Side-chain choices in a minibinder for a pyridoxamine 5'-phosphate oxidase family protein

The target was a pyridoxamine 5'-phosphate oxidase family protein from Actinomycetota, possibly a single domain of it. Its site combined helices, strands and loops, with aromatic and aliphatic side chains lying among charged ones.

Target sequence: MAQVVGEEIPDVVTATFDGTDLERKLGLGFVMVTVDPDGQARPCMVSAGEMLVLDRRTIRLGLWSGTSTSRNLAAGSAVLFCHVAEGVVYYLRGHARSLAADPEARLDCFELRVERVETDAHEGLPVTSGITFTVVDPDPPAVLAMWERQLAVIRAAS

Starting sequence of the 66-residue minibinder: GMSELYDFLMTVDINSDEDLEKLRKIIIKVLGMDDKNAPSVEEIRQAADDLQPLMFVLWLEQKKKS

At the start, binder L9, V12, I14, A48, P53 and F56 gathered around target W64. Binder helix 1 lay against target A142, V143, M146 and R149, helix 3 made polar contacts with target R42 and S68, and helix 4 reached target M45, F133 and W147.

All structures and effects on binding described here were computed, and none was measured. Each candidate was made from the incumbent, the best design so far, and compared with it. Mutations were carried forward only when a candidate became the incumbent.

1. M to E at position 10, A to V at position 48 and D to L at position 49 made predicted affinity fall sharply. Binder M10 had rested against target M146, R149 and Q150, A48 had touched target W64, and D49 had hydrogen-bonded to target S68. The candidate could not be placed reliably. Charging a packed position and removing a polar anchor were both plausible causes.

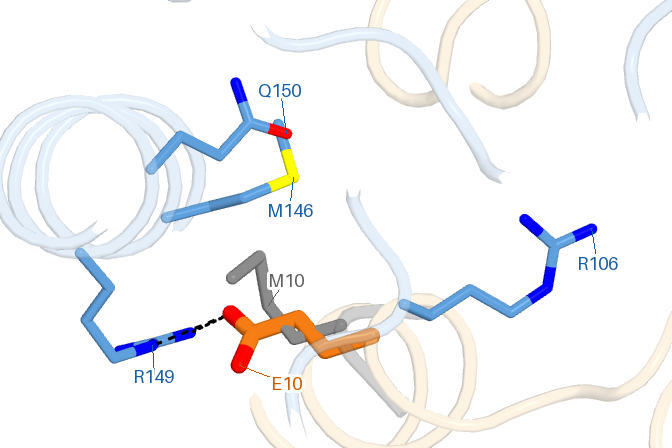
M to E at position 10 is shown with the old side chain gray, the new one orange, and target R106, M146, R149 and Q150 blue. Throughout, dashed lines are the polar contacts of just the one model drawn; the text follows the consensus of the predictions, so the two can differ.

2. L to Y at position 54 made predicted affinity rise sharply, and this candidate became the incumbent. The leucine, in helix 4, had packed against target V143 and W147. Tyrosine kept both contacts, reached target L26 and hydrogen-bonded to its backbone. The longer aromatic side chain probably filled space that leucine had left empty.

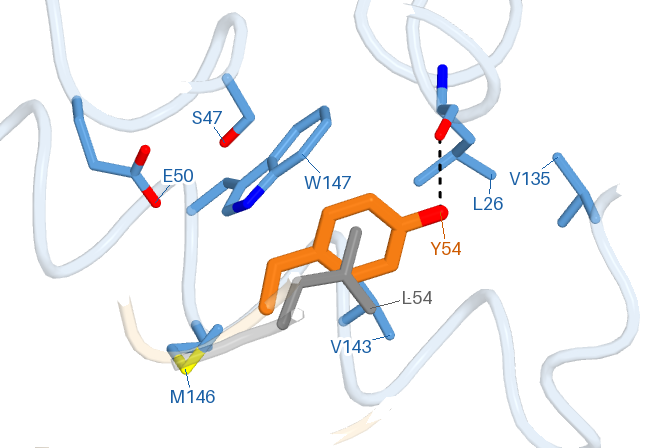
L to Y at position 54 is shown with target L26, V143 and W147.

3. Y to F at position 6, I to Y at position 14 and L to H at position 51 were computed to be strongly unfavorable. Binder F6 kept its packing but lacked the hydroxyl that had bonded to target D137. In the binder's loops, Y14 exchanged target W64 for G66, and H51 met target M45. Gains elsewhere, including a backbone bond from binder Q52 to target M45, evidently did not compensate, but no single mutation could be blamed.

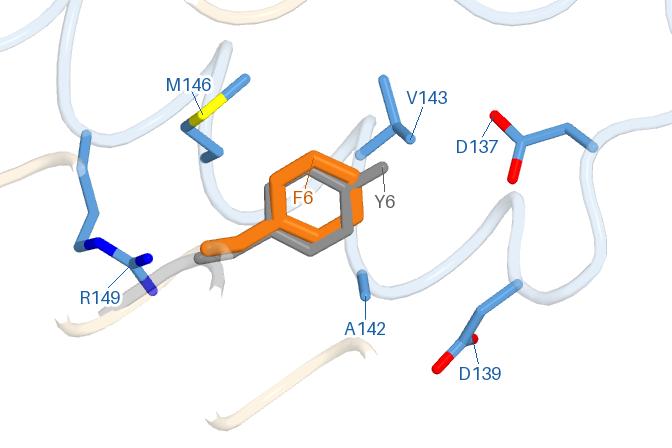
Y to F at position 6 is shown with target D137, A142, V143 and M146.

4. L to M at position 9 was predicted to be deleterious. Either residue at this helix 1 position packed against target W64 and bonded to it through the binder backbone. The contacts did not explain the decline.

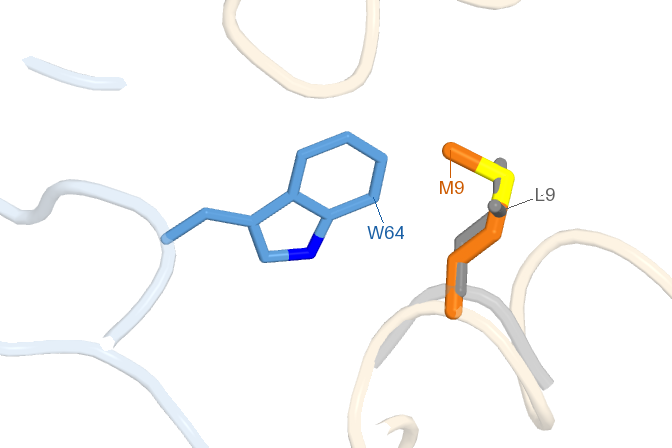
L to M at position 9 is shown beside target W64.

5. With I to Y at position 14 alone, predicted affinity fell steeply. Isoleucine had touched target W64 and T67, whereas tyrosine kept only W64. Binder V12 also parted from target W64, and binder Q52 from target C44. In these surroundings, the bulky ring may have disturbed the loop's fit.

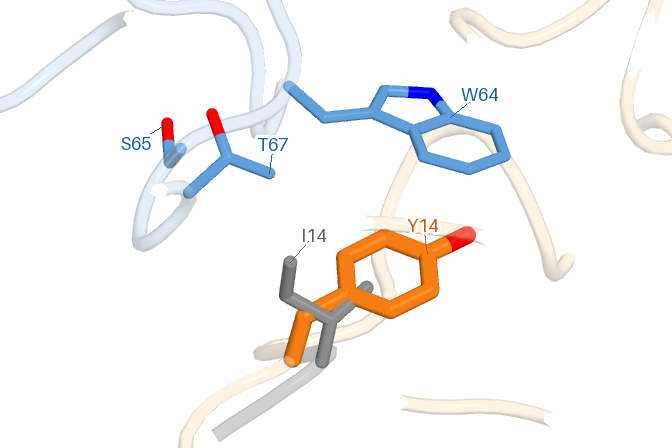
I to Y at position 14 is shown with target W64, S65 and T67.

6. D to N at position 13, A to M at position 48 and E to K at position 61 were computed to be unfavorable. Uncharged binder N13 held target R106 by a hydrogen bond in place of a salt bridge. Binder M48 stayed against target W64 while V12 and I14 left it, and binder K61 traded packing on target P138 for a bond to the target D137 backbone. The lost charge pair or the loosened loop may have contributed.

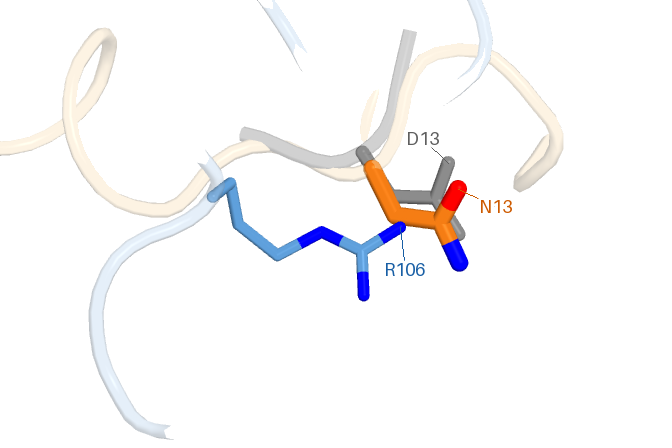
D to N at position 13 is shown beside target R106.

7. D to Q at position 7, L to Y at position 9 and Q to Y at position 52 were predicted to be severely deleterious. Binder D7 had paired with target R149, and L9 had leaned on target W64. Binder Q52 had fitted among target C44, E50 and L63 while bonding to the W64 backbone. No dependable pose emerged, so crowding by the two tyrosines remained a conjecture.

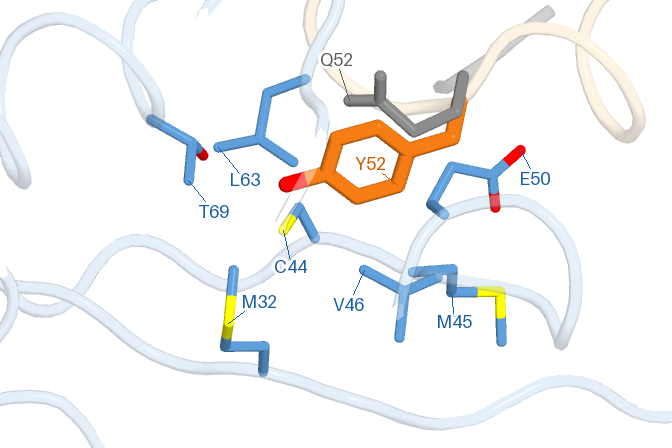
Q to Y at position 52 is shown with target C44, M45, E50 and L63.

8. D to N at position 13, I to Y at position 14 and A to M at position 48 were together predicted to be neutral. The salt bridge to target R106 disappeared, binder Y14 lay against target G66 and T67, and binder M48 touched target W64. Since Y14 alone had been costly, one or both companion mutations apparently offset it.

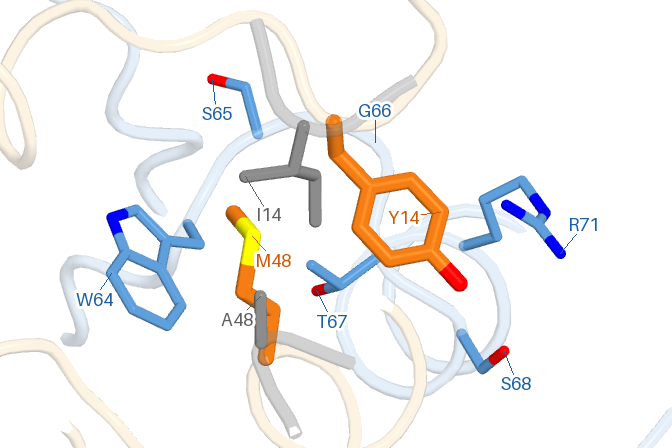
I to Y at position 14 and A to M at position 48 are shown with target W64, G66 and T67.

9. D to P at position 7 made predicted affinity fall. The salt bridge to target R149 vanished, and proline found no lasting partner. Binder M2 and M10 also lost target D139 and R149, respectively. Proline lacks the amide hydrogen used in helical bonding, so it may have distorted helix 1 as well.

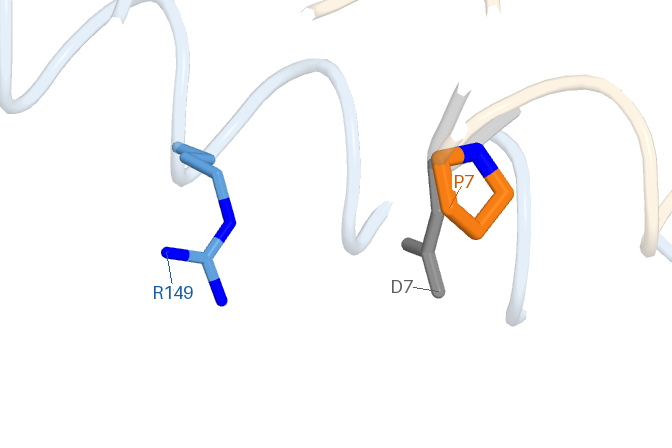
D to P at position 7 is shown beside target R149.

10. Y to F at position 6, Q to F at position 52 and F to I at position 56 were computed to be highly unfavorable. The mutations removed the hydroxyl that had bonded to target D137, the amide beside target E50 and a ring against target W64. Any of these could have mattered, and the modelled complex was too uncertain to show new contacts.

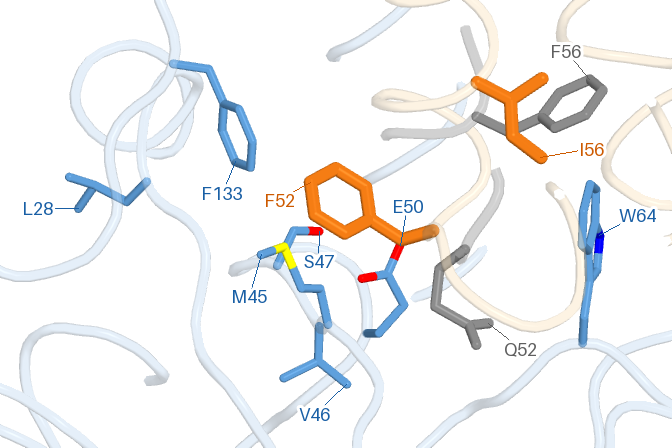
Q to F at position 52 and F to I at position 56 are shown with target M45, E50, W64 and F133.

11. Y to M at position 6 left predicted affinity essentially unchanged. Methionine preserved the packing on target A142, V143 and M146 without bonding to target D137. Binder Y54 lost its bond to target L26, while binder Q52 and P53 gained contacts. Nonpolar coverage seemed sufficient at position 6, although those gains may have masked a cost.

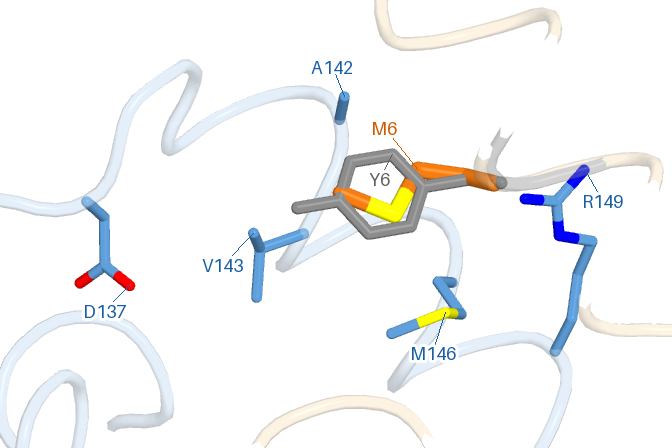
Y to M at position 6 is shown with target D137, A142, V143 and M146.

12. A to D at position 48, L to M at position 51 and K to P at position 65 were predicted to be deleterious. Binder D48 set a carboxylate against the target W64 ring, M51 only grazed the target, and P65 made no steady contact. Binder L58 also lost target F133. A poorly solvated charge or a proline in helix 4 could have been responsible.

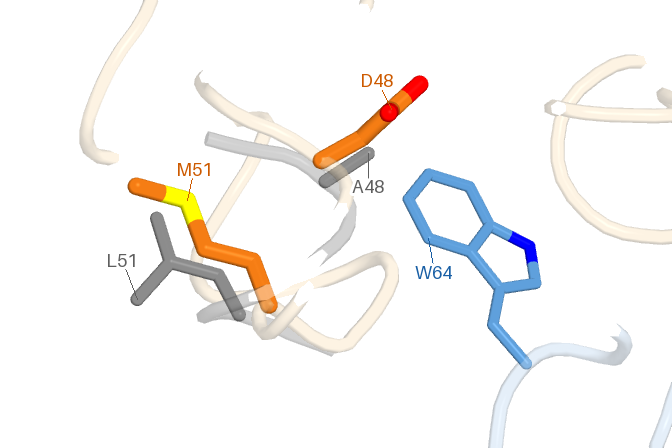
A to D at position 48 and L to M at position 51 are shown with target W64.

13. D to E at position 50 was predicted to be neutral. Although binder D50 had paired with target R42 at the start, in the incumbent it merely brushed target R42, C44 and M45. Glutamate made no persistent contact, so there was probably little to lose.

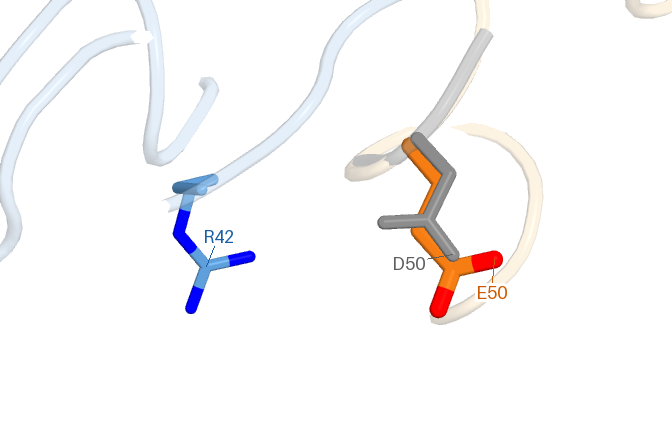
D to E at position 50 is shown beside target R42.

14. After V to P at position 12, I to L at position 14 and D to L at position 49, predicted affinity fell sharply. Binder V12 and I14 had both touched target W64, while binder D49 had formed a salt bridge with target R42 and hydrogen bonds with target S68. Leucine's side chain can make neither interaction. As with candidate 1, no trustworthy pose resulted, which cast suspicion on their shared L49 without isolating it.

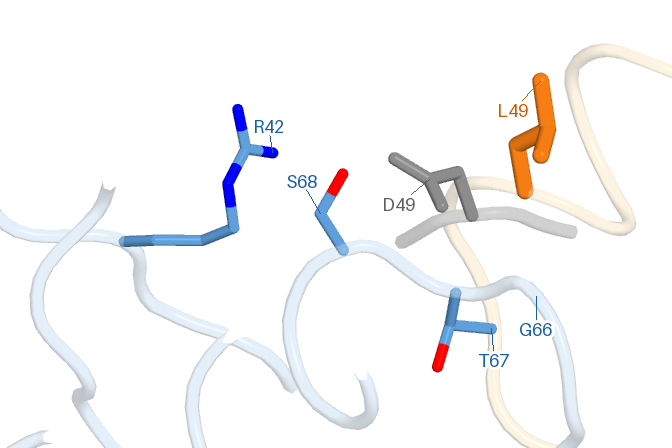
D to L at position 49 is shown with target R42, G66, T67 and S68.

15. I to S at position 14 was computed to be unfavorable. Serine gave up packing on target W64 and T67 for a hydrogen bond to the target S65 backbone. That bond, formed in competition with water, probably did not repay the lost nonpolar contact.

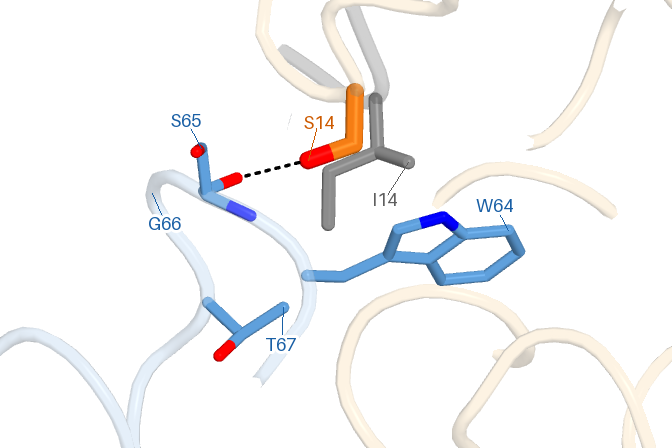
I to S at position 14 is shown with target W64, S65 and T67.

16. L to I at position 9 made predicted affinity fall. The packing and backbone bond to target W64 persisted, although binder E61 came near the like-charged target D137. Methineĭ aside, the local contacts offered no explanation, but together with candidate 4 the result suggested a preference for leucine's shape.

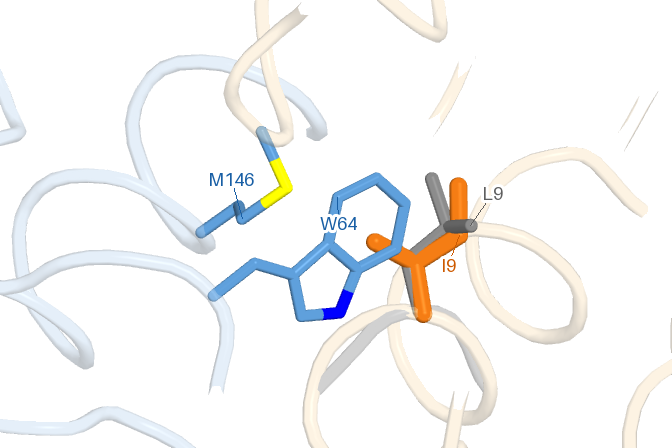
L to I at position 9 is shown with target W64 and M146.

17. T to V at position 11, A to M at position 48 and M to I at position 55 were predicted to be beneficial, giving a new incumbent. Binder V11 remained peripheral, M48 lay against target W64, and I55 added target V46 to its contacts with M45, S47 and F133. Binder Q52 gained a backbone bond to target M45. Binder V12 and I14 left target W64, with I14 now touching target G66. Credit belonged to the combination.

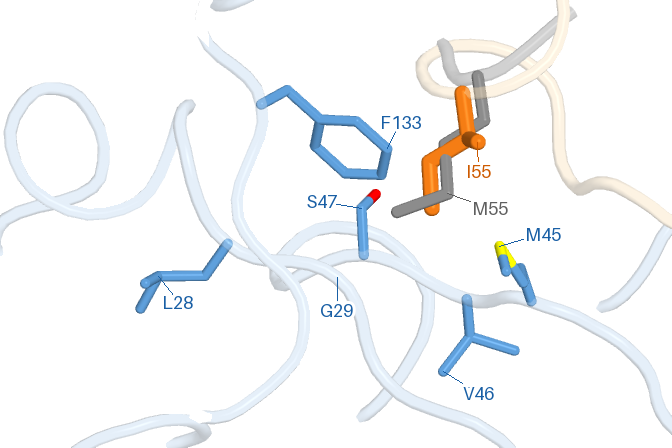
M to I at position 55 is shown with target M45, V46, S47 and F133.

18. I to Y at position 14 made predicted affinity rise, and the candidate became the incumbent. Tyrosine touched target G66 and T67 as isoleucine had, and binder Y54 lost its bond to target L26, so the contacts alone did not explain the gain. Unlike in candidate 5, however, position 14 had already left target W64. Y14 fared poorly in both candidates with A48 and acceptably in both with M48, suggesting that methionine helped position the loop to accommodate the ring.

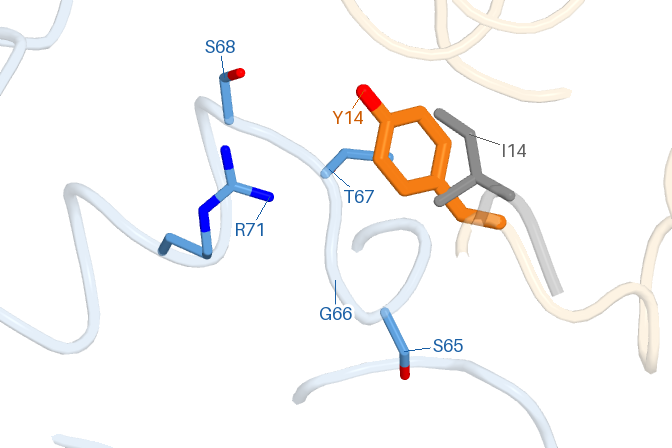
I to Y at position 14 is shown with target G66, T67, S68 and R71.

19. L to K at position 9, Q to M at position 52 and F to Y at position 56 were computed to be strongly unfavorable. Binder L9 and F56 had packed against target W64, and binder Q52 had bonded to the backbones of target M45 and W64. The binding geometry was unresolved, but added polarity around the tryptophan and loss of the glutamine amide were plausible liabilities.

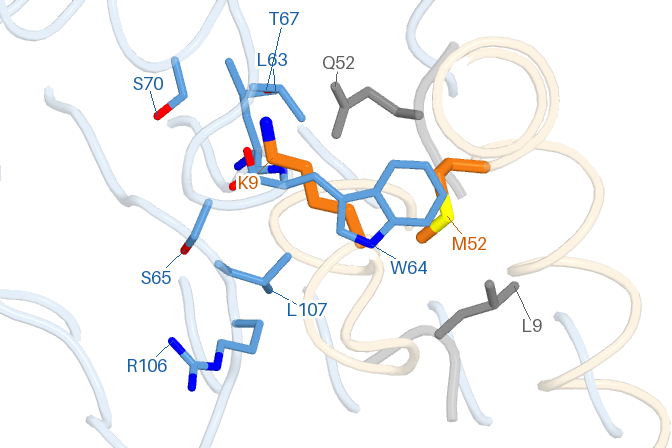
Q to M at position 52 and L to K at position 9 are laid onto the earlier design's pose, with target L63, W64, S65 and R106.

Candidate 18 was the best overall, with predicted affinity far above that of the start and a confidently modelled interface. It carried the new residues V11, Y14, M48, Y54 and I55.

Final sequence: GMSELYDFLMVVDYNSDEDLEKLRKIIIKVLGMDDKNAPSVEEIRQAMDDLQPYIFVLWLEQKKKS

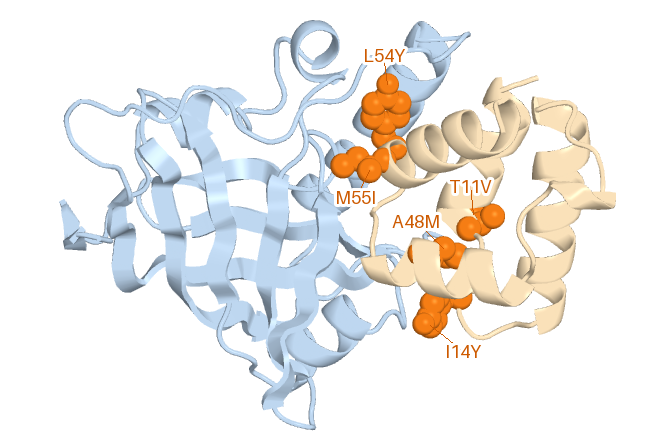
The final complex is shown with the target pale blue, the binder pale orange, and side chains that differ from the start as orange spheres.

The predictions favored a nonpolar enclosure for target W64, built from binder L9, M48, P53 and F56. The clearest single gain came from tyrosine at position 54, spanning target L26, V143 and W147, although its hydrogen bond appeared dispensable. Isoleucine at position 55 was favored as part of a combination, and tyrosine at position 14 only after that combination was present. Along the target helix bearing M146, the favored binder kept M10 and a large hydrophobic residue at position 6, where tyrosine or methionine served.

Around this core, it retained acids at positions 7, 13 and 49, facing target R149, R106 and R42, and glutamine at position 52 to bond with the target backbone. Support for most of these polar residues came from grouped mutations and was less certain. The predictions argued against proline at position 7, methionine or isoleucine at position 9, serine at position 14, and combinations that replaced binder D49 or Q52 or put charge against target W64.